The surface this nanobody covers is mostly loop, edged by short stretches of helix and strand. It offers an exposed phenylalanine and a proline-containing loop near the N-terminus, and beside them a more polar patch dotted with arginines. It belongs to a peptidase M15A C-terminal domain-containing protein.

Target sequence: MKYFSTFEFDSPDSPGSGMKMDLGFLKMLDKAREVADIPFVITSGYRTPQYNDRVGGVDGSAHTRGFAADIACRDSVSRYNIIKSLQVAGFTRIGIASTFIHVDNDPDKPQEVIWVY

Starting nanobody: QWQLVESGGGLVQAGGSLRLSCTASGFTVSSYAVGWYRQTAGNEREWVAFINSDDGIGYADSVKGRFTISRDNAKNTVYLQMNSLKPEDTAVYYCATKLPSEDHPDQFKTYWGQGTPVTVSS

The two are predicted to dock like this:
């Protein structure tokens, strides 16, 4: 990876667990980061099933299979740039929150969707 | 404020031992996972060991059998006992934890200590 280290994706209960991220996902995210040309601060990556339950995550979350990351985002200009760059990199699943953007490439979920939290 | 402070680094001969300490302030160290990482010049930080709130422990293959992680809850401190040190263990050692963000329960902020240098001479 050119822009990320695996520790950035660690589940908080399991340092080192970022090695469980899907490599295909990470390559796509690396491409998105290159296109955006701004830092992506990862605020959630891989989650153990136990940790996902503890924080109120949904069963079958893409985070528990290493297909997802949340990127810090608090302003309109960065939000636009990050969303555009994720789409250019090929992502078709994007969730928008006031303070972060969720992205995943989970093949078992509905494609070509953007949602709000 | 939340802080992590590493100590115990230094110069040691190959085959020697060091004990690193990671002392937390502002939060209870036993409530979260704490990881040790190390970094050599020009390289990314690599994971070394962790201890979590359920007393689960993990080690990287490169240190398994030589390093031992432990926690002293009364001192709010995590230790890394490093034995049978090799020159390739030379690095700056960092402890880190991910704490919940106040914005959302599933979002985290990573806290790093300042690092403690370890040099293992041949």
């Amino acid at each position: 990876m050119k822009y990320f280290s695996t520790f950035e994706f660690d589940s908080p209960d399991s340092p080192g667990s970022g090695m469980k991220m899907d490599l295909g996902f990470l390559k796509m995210l690396d491409k998105a980061r290159e296109v955006a040309d701004i830092p992506f601060v990862i605020t959630s990556g891989y989650r153990t099933p136990q940790y996902n339950d503890r924080v109120g995550g949904v069963d079958g979350s893409a985070h528990t299979r290493g297909f997802a990351a949340d990127i810090a985002c608090r302003d309109s200009v960065s939000r636009y740039n990050i969303i555009k760059s994720l789409q250019v990199a090929g992502f078709t699943r994007i969730g928008i929150a006031s303070t972060f953007i969720h992205v995943d490439n989970d093949p078992d979920k509905p494609q070509e969707v953007i949602w709000v939290y | 404020q939340w802080q992590l402070v590493e100590s115990g680094g230094g110069l040691v001969q190959a085959g020697g031992s060091l004990r690193l300490s990671c002392t937390a302030s502002g939060f209870t160290v036993s409530s979260y996972a704490v990881g040790w990482y190390r970094q050599t010049a020009g390289n990314e930080r690599e994971w070394v060991a962790f201890i979590n709130s359920d007393d689960g422990i993990g080690y990287a293959d490169s240190v398994k059998g030589r390093f031992t992680i432990s926690r002293d809850n009364a001192k709010n401190t995590v230790y890394l006992q490093m034995n049978s040190l090799k020159p390739e263990d030379t690095a700056v050692y960092y402890c880190a934890t991910k704490l919940p963000s106040e914005d959302h329960p599933d979002q985290f902020k990573t806290y790093w200590g300042q690092g403690t240098p370890v040099t293992v001479s041949s």

All structures here were computed, and every verdict on binding is a prediction drawn from a modelled interface, not a measurement. Residues are numbered sequentially along each chain, without an antibody numbering scheme.

At the start, the binder's framework residues Tyr37, Arg45 and Trp112 surrounded target Phe7, while its Ala33, Trp47 and Phe50 gathered around target Pro15. The third binding loop, CDR3, stretched from target Pro12 across Thr43 to Arg47, Asp70, Arg74 and Phe100. Each step was made on the best design so far and compared with it.

Step 1 introduced G56D/F108T, and the modelled interaction got stronger. In CDR3, Thr108 kept the phenylalanine's contact with target Pro12 and its backbone-to-backbone hydrogen bond with target Thr43, and its hydroxyl added a bond to that same backbone. Binder Trp47 also gained a hydrogen bond to the backbone of target Pro15. Position 56, in CDR2, made no lasting contact before or after. The new bonds may explain the gain, though neither change was tested alone. Both were carried forward.

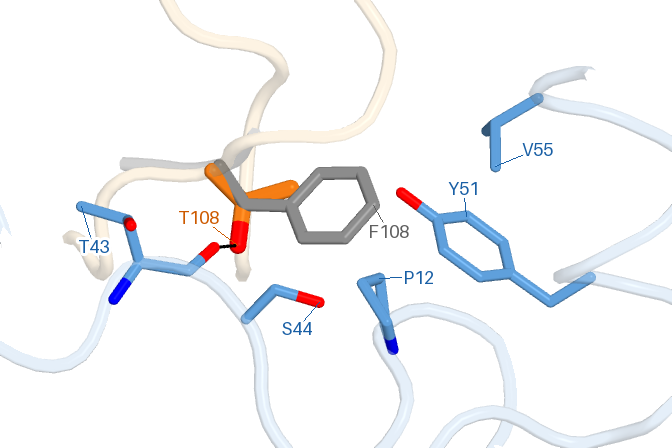
F108T beside target Pro12, Thr43 and Ser44, with the old side chain gray, the new one orange and target residues blue. These views use one predicted model apiece and draw its polar contacts as dashes; some don't hold up in repeat predictions, and the text doesn't count them.

Step 2, G35P/F50M/D54S, gave a far poorer predicted binder. In CDR2, Phe50 had rested against target Ser14 and Pro15, and Asp54 had formed a salt bridge with target Arg54. Gly35, in CDR1, had only grazed that proline. The variant could not be placed reliably, perhaps because it lost a flat ring and a charge pair while forcing proline into a strand.

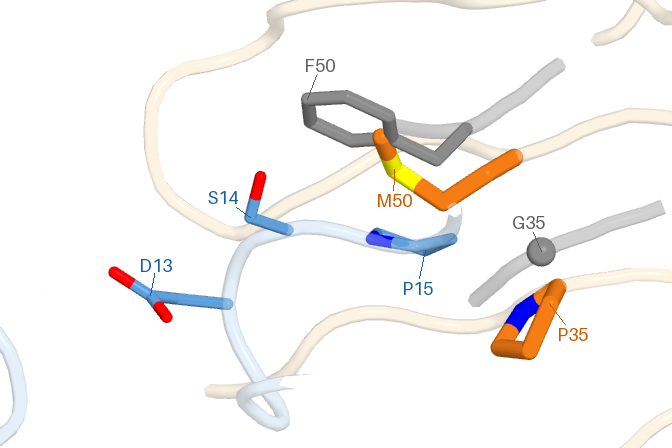
F50M and G35P near target Asp13, Ser14 and Pro15.

With F50K/D54E in step 3, the modelled interaction became much weaker, and no dependable bound arrangement emerged. Glutamate preserved the charge that had paired with target Arg54, albeit on a longer arm. Lysine put a charge where the binder's aromatic ring had covered target Pro15, which looks the more disruptive change of the two.

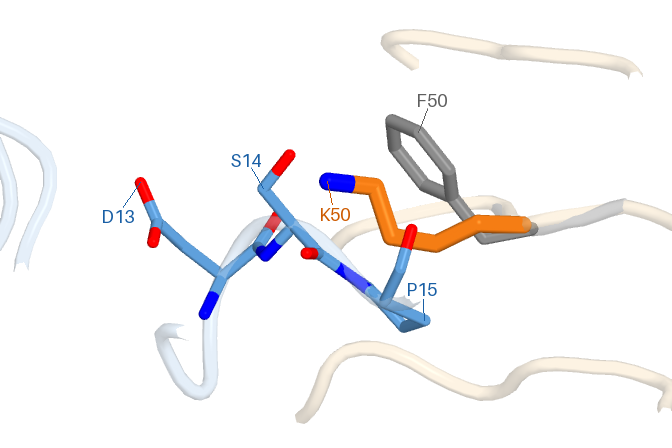
F50K, laid onto the earlier design's pose, by target Asp13, Ser14 and Pro15.

Step 4 tried K98D/P105A, and predicted binding fell sharply. Binder Lys98 had lain along target Asp10 and Pro12 and hydrogen-bonded to the backbone of target Phe7, whereas binder Pro105 had just brushed target Tyr51 and Val55. The new geometry was uncertain, but a short aspartate would probably lose that reach and be repelled by target Asp10.

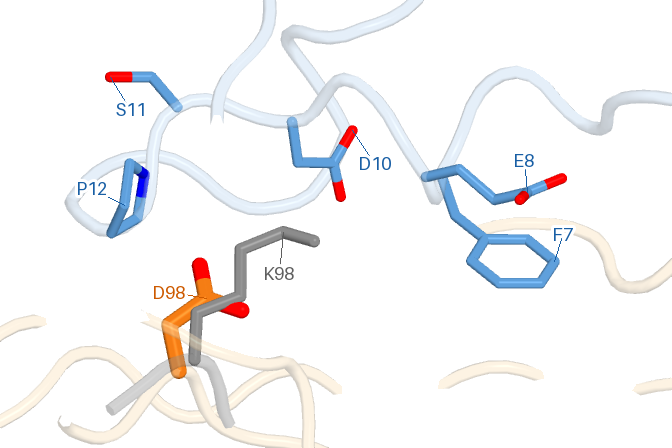
K98D, overlaid on the earlier pose, with target Phe7, Glu8, Asp10 and Pro12.

A33P/P105K/D106Y, in step 5, made a much poorer predicted binder. Ala33 in CDR1 had fitted against target Asp13 and Pro15, and Asp106 in CDR3 had paired with target Arg47 and touched Val55, despite sitting near the like charge of target Asp70. No trustworthy complex resulted. Losing the salt bridge may have mattered, as may adding a proline to one loop and taking one from another.

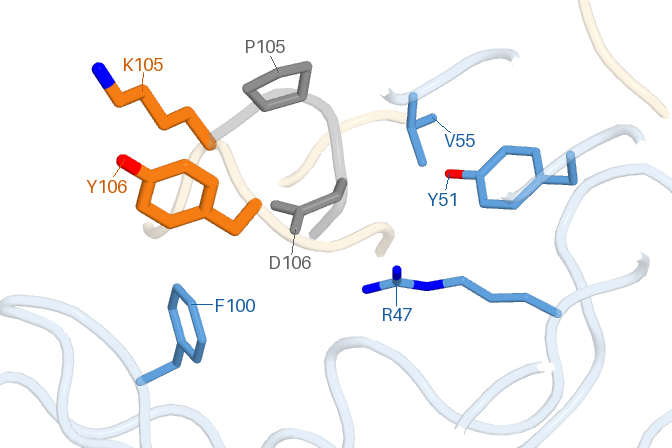
D106Y and P105K, set on the earlier pose, near target Arg47, Tyr51 and Val55.

Step 6 combined P105E/Q107I/T108Y, and the modelled interaction weakened greatly, leaving the binder's placement unresolved. Binder Gln107 had nestled among target Thr43, Asp70 and Phe100, hydrogen-bonding to the threonine and the aspartate. An isoleucine side chain cannot make those bonds, which is a plausible cause, though both neighbouring changes could also have reshaped the loop.

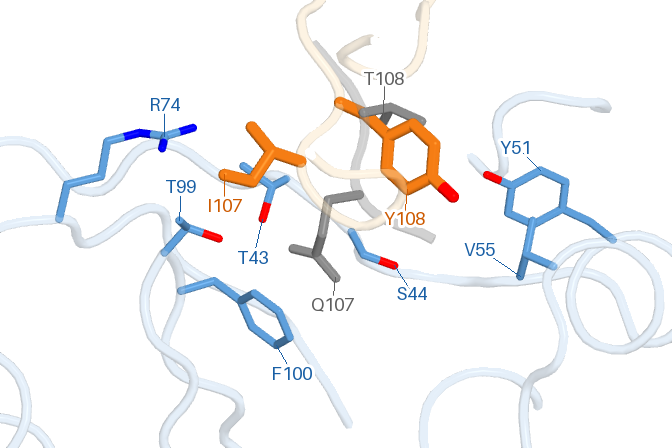
Q107I and T108Y, superposed on the earlier pose, among target Thr43, Ser44, Tyr51 and Phe100.

In step 7, A33L/V34G produced a far poorer predicted binder with no convincing fit. Leucine may be too large for the space that binder Ala33 occupied against target Asp13 and Pro15. Binder Val34 had hardly met the target, so any harm from glycine there more likely came through loosening the support for CDR1.

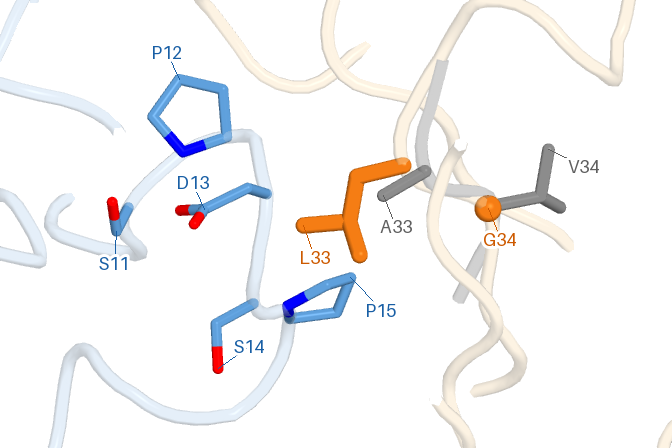
A33L and V34G, laid onto the earlier pose, along the target loop from Ser11 to Pro15.

Step 8 brought L99A/H104D/D106Y, and the modelled interaction was much weaker. Binder Leu99 had no persistent target contact, but His104 had leaned on target Phe100 and hydrogen-bonded to target Thr99. Removing its ring along with the charge that paired with target Arg47 may have loosened CDR3, although the resulting model was too uncertain to show this.

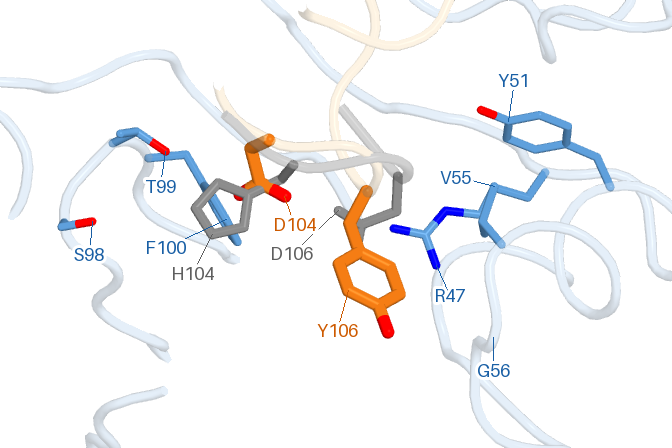
D106Y and H104D with target Arg47, Val55, Thr99 and Phe100.

D106Y/Q107R followed in step 9 and left predicted binding far weaker. Arginine might seem a natural partner for target Asp70, yet no reliable arrangement formed. The binder's glutamine had bonded to both target Thr43 and Asp70, a fit that a longer side chain may not reproduce. The tyrosine's share of the loss cannot be separated out.

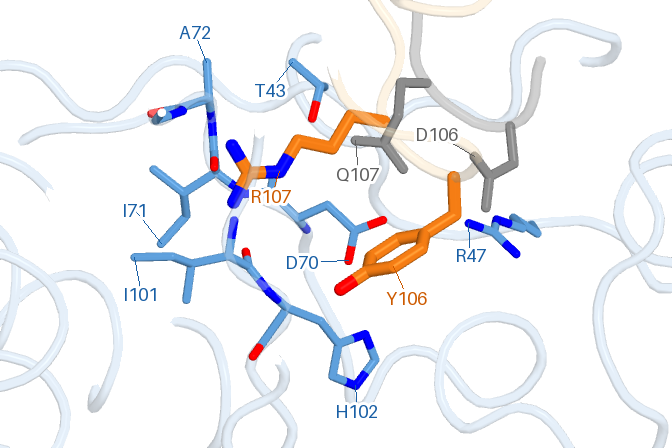
D106Y and Q107R, overlaid on the earlier pose, near target Thr43, Arg47 and Asp70.

Step 10, S53D/D106P, yielded a much poorer predicted binder, whose position on the target was unclear. Ser53 in CDR2 had only skimmed target Arg54, so its contacts explain little. Proline at binder position 106 could not pair with target Arg47 and would restrict the backbone right beside Gln107.

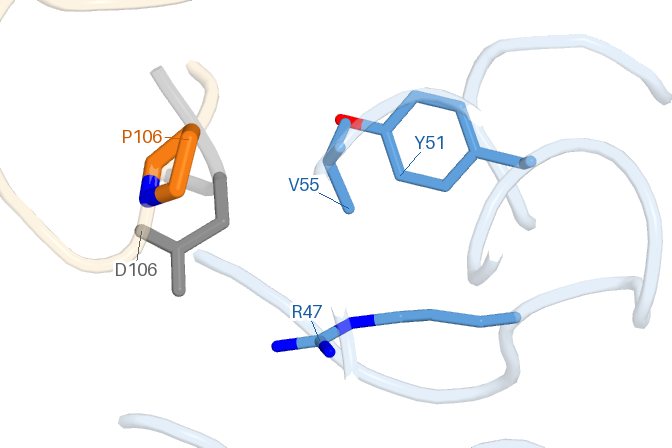
D106P beside target Arg47, Tyr51 and Val55.

After F50N/K98M/Q107M in step 11, the modelled interaction was far weaker and lacked a settled geometry. Methionine roughly matches lysine and glutamine in bulk, but cannot replace their hydrogen bonds to the target's Phe7 backbone, Thr43 and Asp70. Asparagine also offers target Pro15 much less nonpolar surface than phenylalanine. Any of these could have contributed.

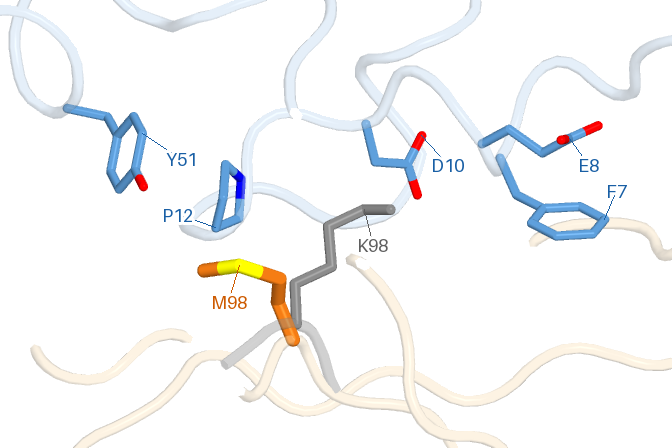
K98M, set on the earlier pose, with target Phe7, Asp10 and Pro12.

Step 12 tested V34F/P105E, and predicted binding weakened steeply. Both original residues had made only glancing contact, and the variant could not be positioned with confidence, so the contacts do not explain this result. A bulky ring at binder position 34 or a more flexible backbone at 105 might have disturbed the nanobody's own shape.

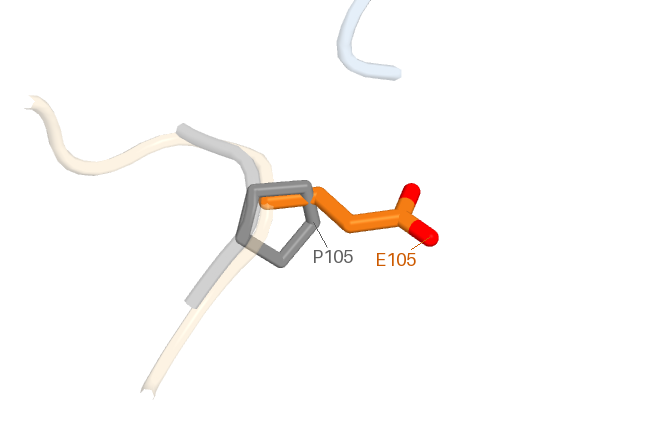
P105E, with no target residue close enough to be drawn.

A33F/F50P/D103R made up step 13, and the result was a far poorer predicted binder without a credible bound structure. Around target Pro15, a small binder residue became bulky and an aromatic one became proline. In CDR3, Asp103 had formed a salt bridge with target Arg74, so reversing its charge probably added repulsion to a poor fit.

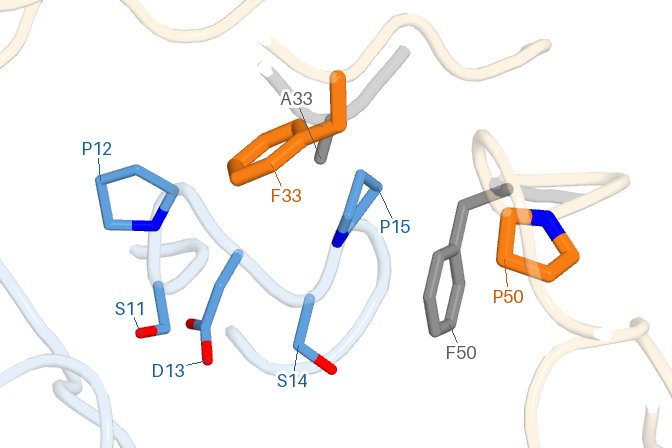
A33F and F50P, superposed on the earlier pose, by target Pro12, Asp13, Ser14 and Pro15.

In step 14, V34F/Q107R made the modelled interaction much weaker. The new contacts could not be read reliably. Arginine may again have failed to reproduce the glutamine's bonds to target Thr43 and Asp70, while phenylalanine may have crowded the binder's core. Each change had appeared in an earlier loss, but neither on its own.

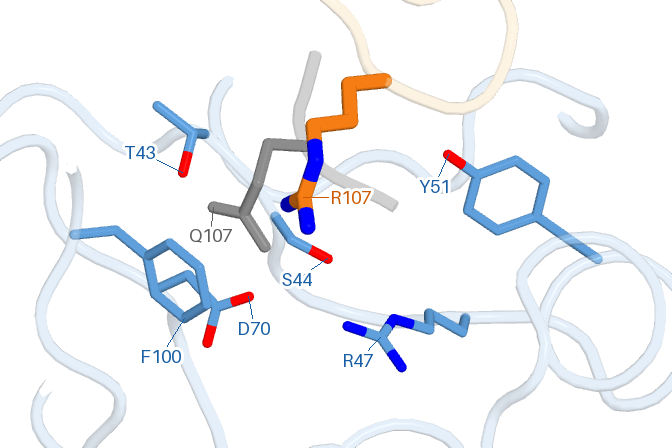
Q107R among target Thr43, Arg47, Asp70 and Phe100.

Step 15 combined D103S/D106R/T108W and gave a better predicted binder. Binder Trp108 kept the backbone pairing with target Thr43 and spread over target Pro12, Thr43, Ser44, Gly45 and Tyr51. Binder Arg106 lay against target Arg47, despite their like charges, and hydrogen-bonded to the backbones of target Val55 and Gly56. Ser103 scarcely reached the target.

The salt bridges to target Arg47 and Arg74 were gone, as was the threonine's extra hydrogen bond. Broader packing, new backbone bonds and the removal of a negative charge near target Asp70 apparently outweighed those losses. This became the best design so far.

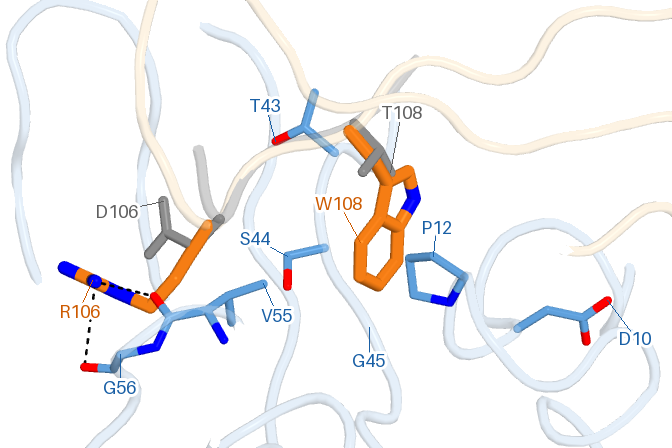
T108W and D106R with target Pro12, Thr43, Ser44, Gly45, Val55 and Gly56.

Step 16 applied R106D/W108T, and the modelled interaction got much weaker. Binder Asp106 regained the salt bridge with target Arg47, but sat near target Asp70 again and lacked the arginine's backbone bonds. Thr108 covered less surface than tryptophan. Elsewhere, binder His104 slipped off target Phe100, Lys98 switched its hydrogen bond from the backbone of target Phe7 to that of Glu8, and the backbone of Pro105 gained one to target Tyr51. Since Ser103 stayed, this points to the changes at 106 and 108, taken together, as the source of the previous gain.

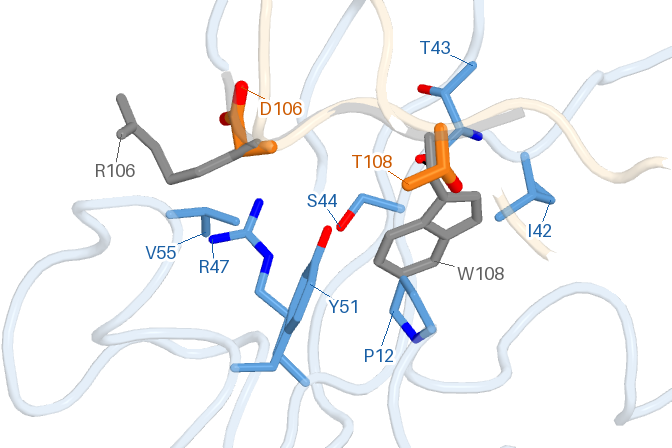
W108T and R106D near target Pro12, Thr43, Arg47, Tyr51 and Val55.

With A33V/S103G, step 17 delivered a far poorer predicted binder that found no well-defined seat. Even valine, branched close to the backbone, may be too wide for the space against target Asp13 and Pro15. Binder Ser103 had only brushed target Arg74 and Thr99, but glycine there could have made CDR3 too flexible.

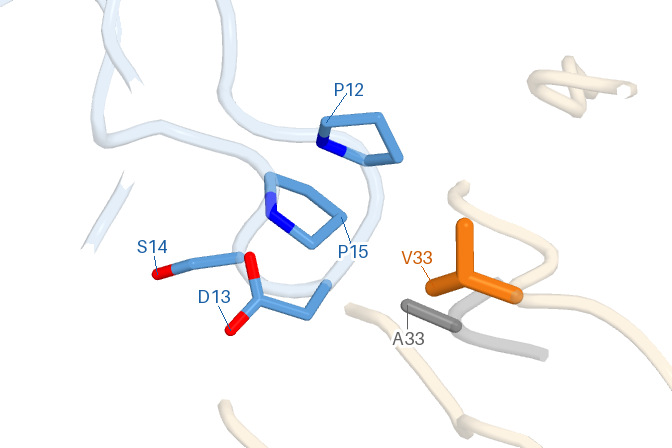
A33V beside target Pro12, Asp13, Ser14 and Pro15.

Step 18 tried S103D/W108H, and the modelled interaction grew stronger. Binder Asp103 restored the salt bridge with target Arg74 and touched Thr99. His108 covered less than tryptophan, but retained contact with target Pro12 and Ser44, kept the backbone pairing with Thr43 and added a hydrogen bond to that backbone. Binder Arg106 lost its packing against target Gly56 while still bonding to it. The polar gains plausibly repaid the lost surface, and both changes were kept.

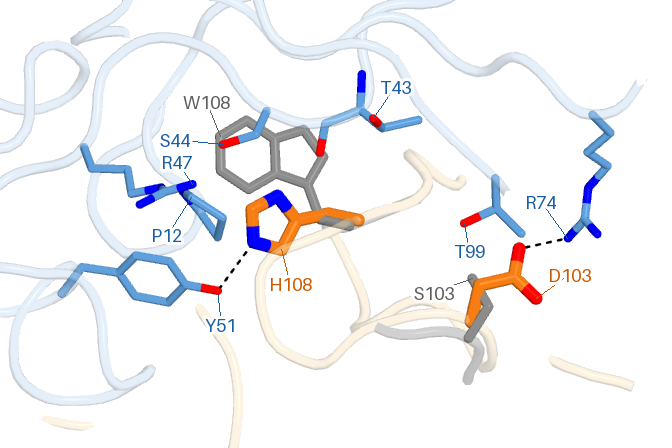
W108H and S103D with target Pro12, Thr43, Ser44, Arg74 and Thr99.

F50R/D54L/K98S, in step 19, left a much poorer predicted binder. It removed the ring against target Pro15, the acid paired with target Arg54, and the long side chain reaching target Phe7, Asp10 and Pro12. With no reliable complex to inspect, the loss cannot be divided among them.

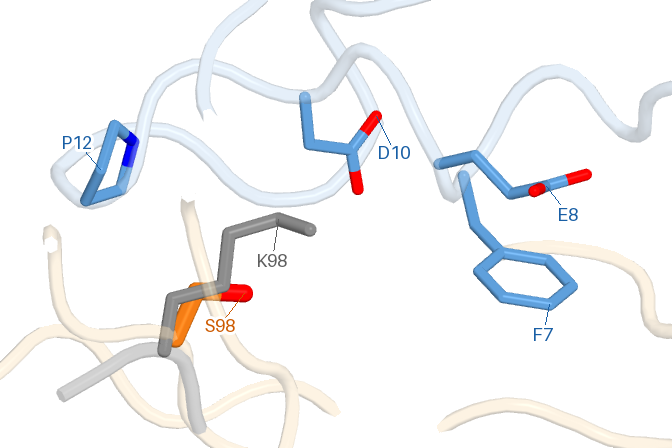
K98S, laid onto the earlier pose, near target Phe7, Glu8, Asp10 and Pro12.

The best design overall came from step 18. It differed from the start by G56D/D106R/F108H and was a far better predicted binder, with a confidently modelled interface.

Final nanobody: QWQLVESGGGLVQAGGSLRLSCTASGFTVSSYAVGWYRQTAGNEREWVAFINSDDDIGYADSVKGRFTISRDNAKNTVYLQMNSLKPEDTAVYYCATKLPSEDHPRQHKTYWGQGTPVTVSS

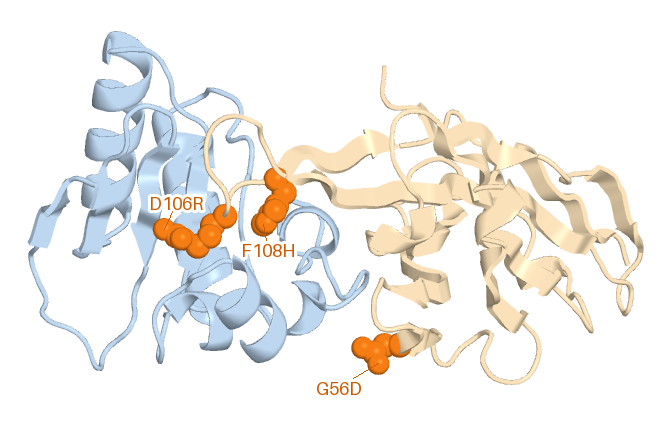
The whole final complex, with the target pale blue, the binder pale orange and the side chains that differ from the start as orange spheres.

On the target's N-terminal side, the predictions favor a close fit around Phe7 and Pro15. The binder's Tyr37, Arg45 and Trp112 enclosed the phenylalanine, Trp47 met the proline and Glu44 bonded to target Ser5, though none of these was varied. The better designs also kept a small Ala33 and an aromatic Phe50 against target Pro15, a long, positive Lys98 beside target Asp10, and an acidic Asp54 facing target Arg54.

Across the polar patch, they favor a CDR3 that combines packing with hydrogen bonds: an acid at 103 for target Arg74, histidine at 104 against target Phe100, and glutamine at 107 between target Thr43 and Asp70. Position 106 did well with an arginine that reached the target's backbone, even beside a like charge. Position 108 accepted several side chains, with histidine offering both a ring and a hydrogen bond.

Because changes always came in groups, the warnings are inferences. The predictions argue against bulk at binder position 33, losing the ring at 50, replacing Lys98 or Gln107, and tyrosine or proline at 106. They also counsel leaving binder Val34 and Pro105 alone: these hardly touched the target, yet every variant that altered either was a far poorer predicted binder.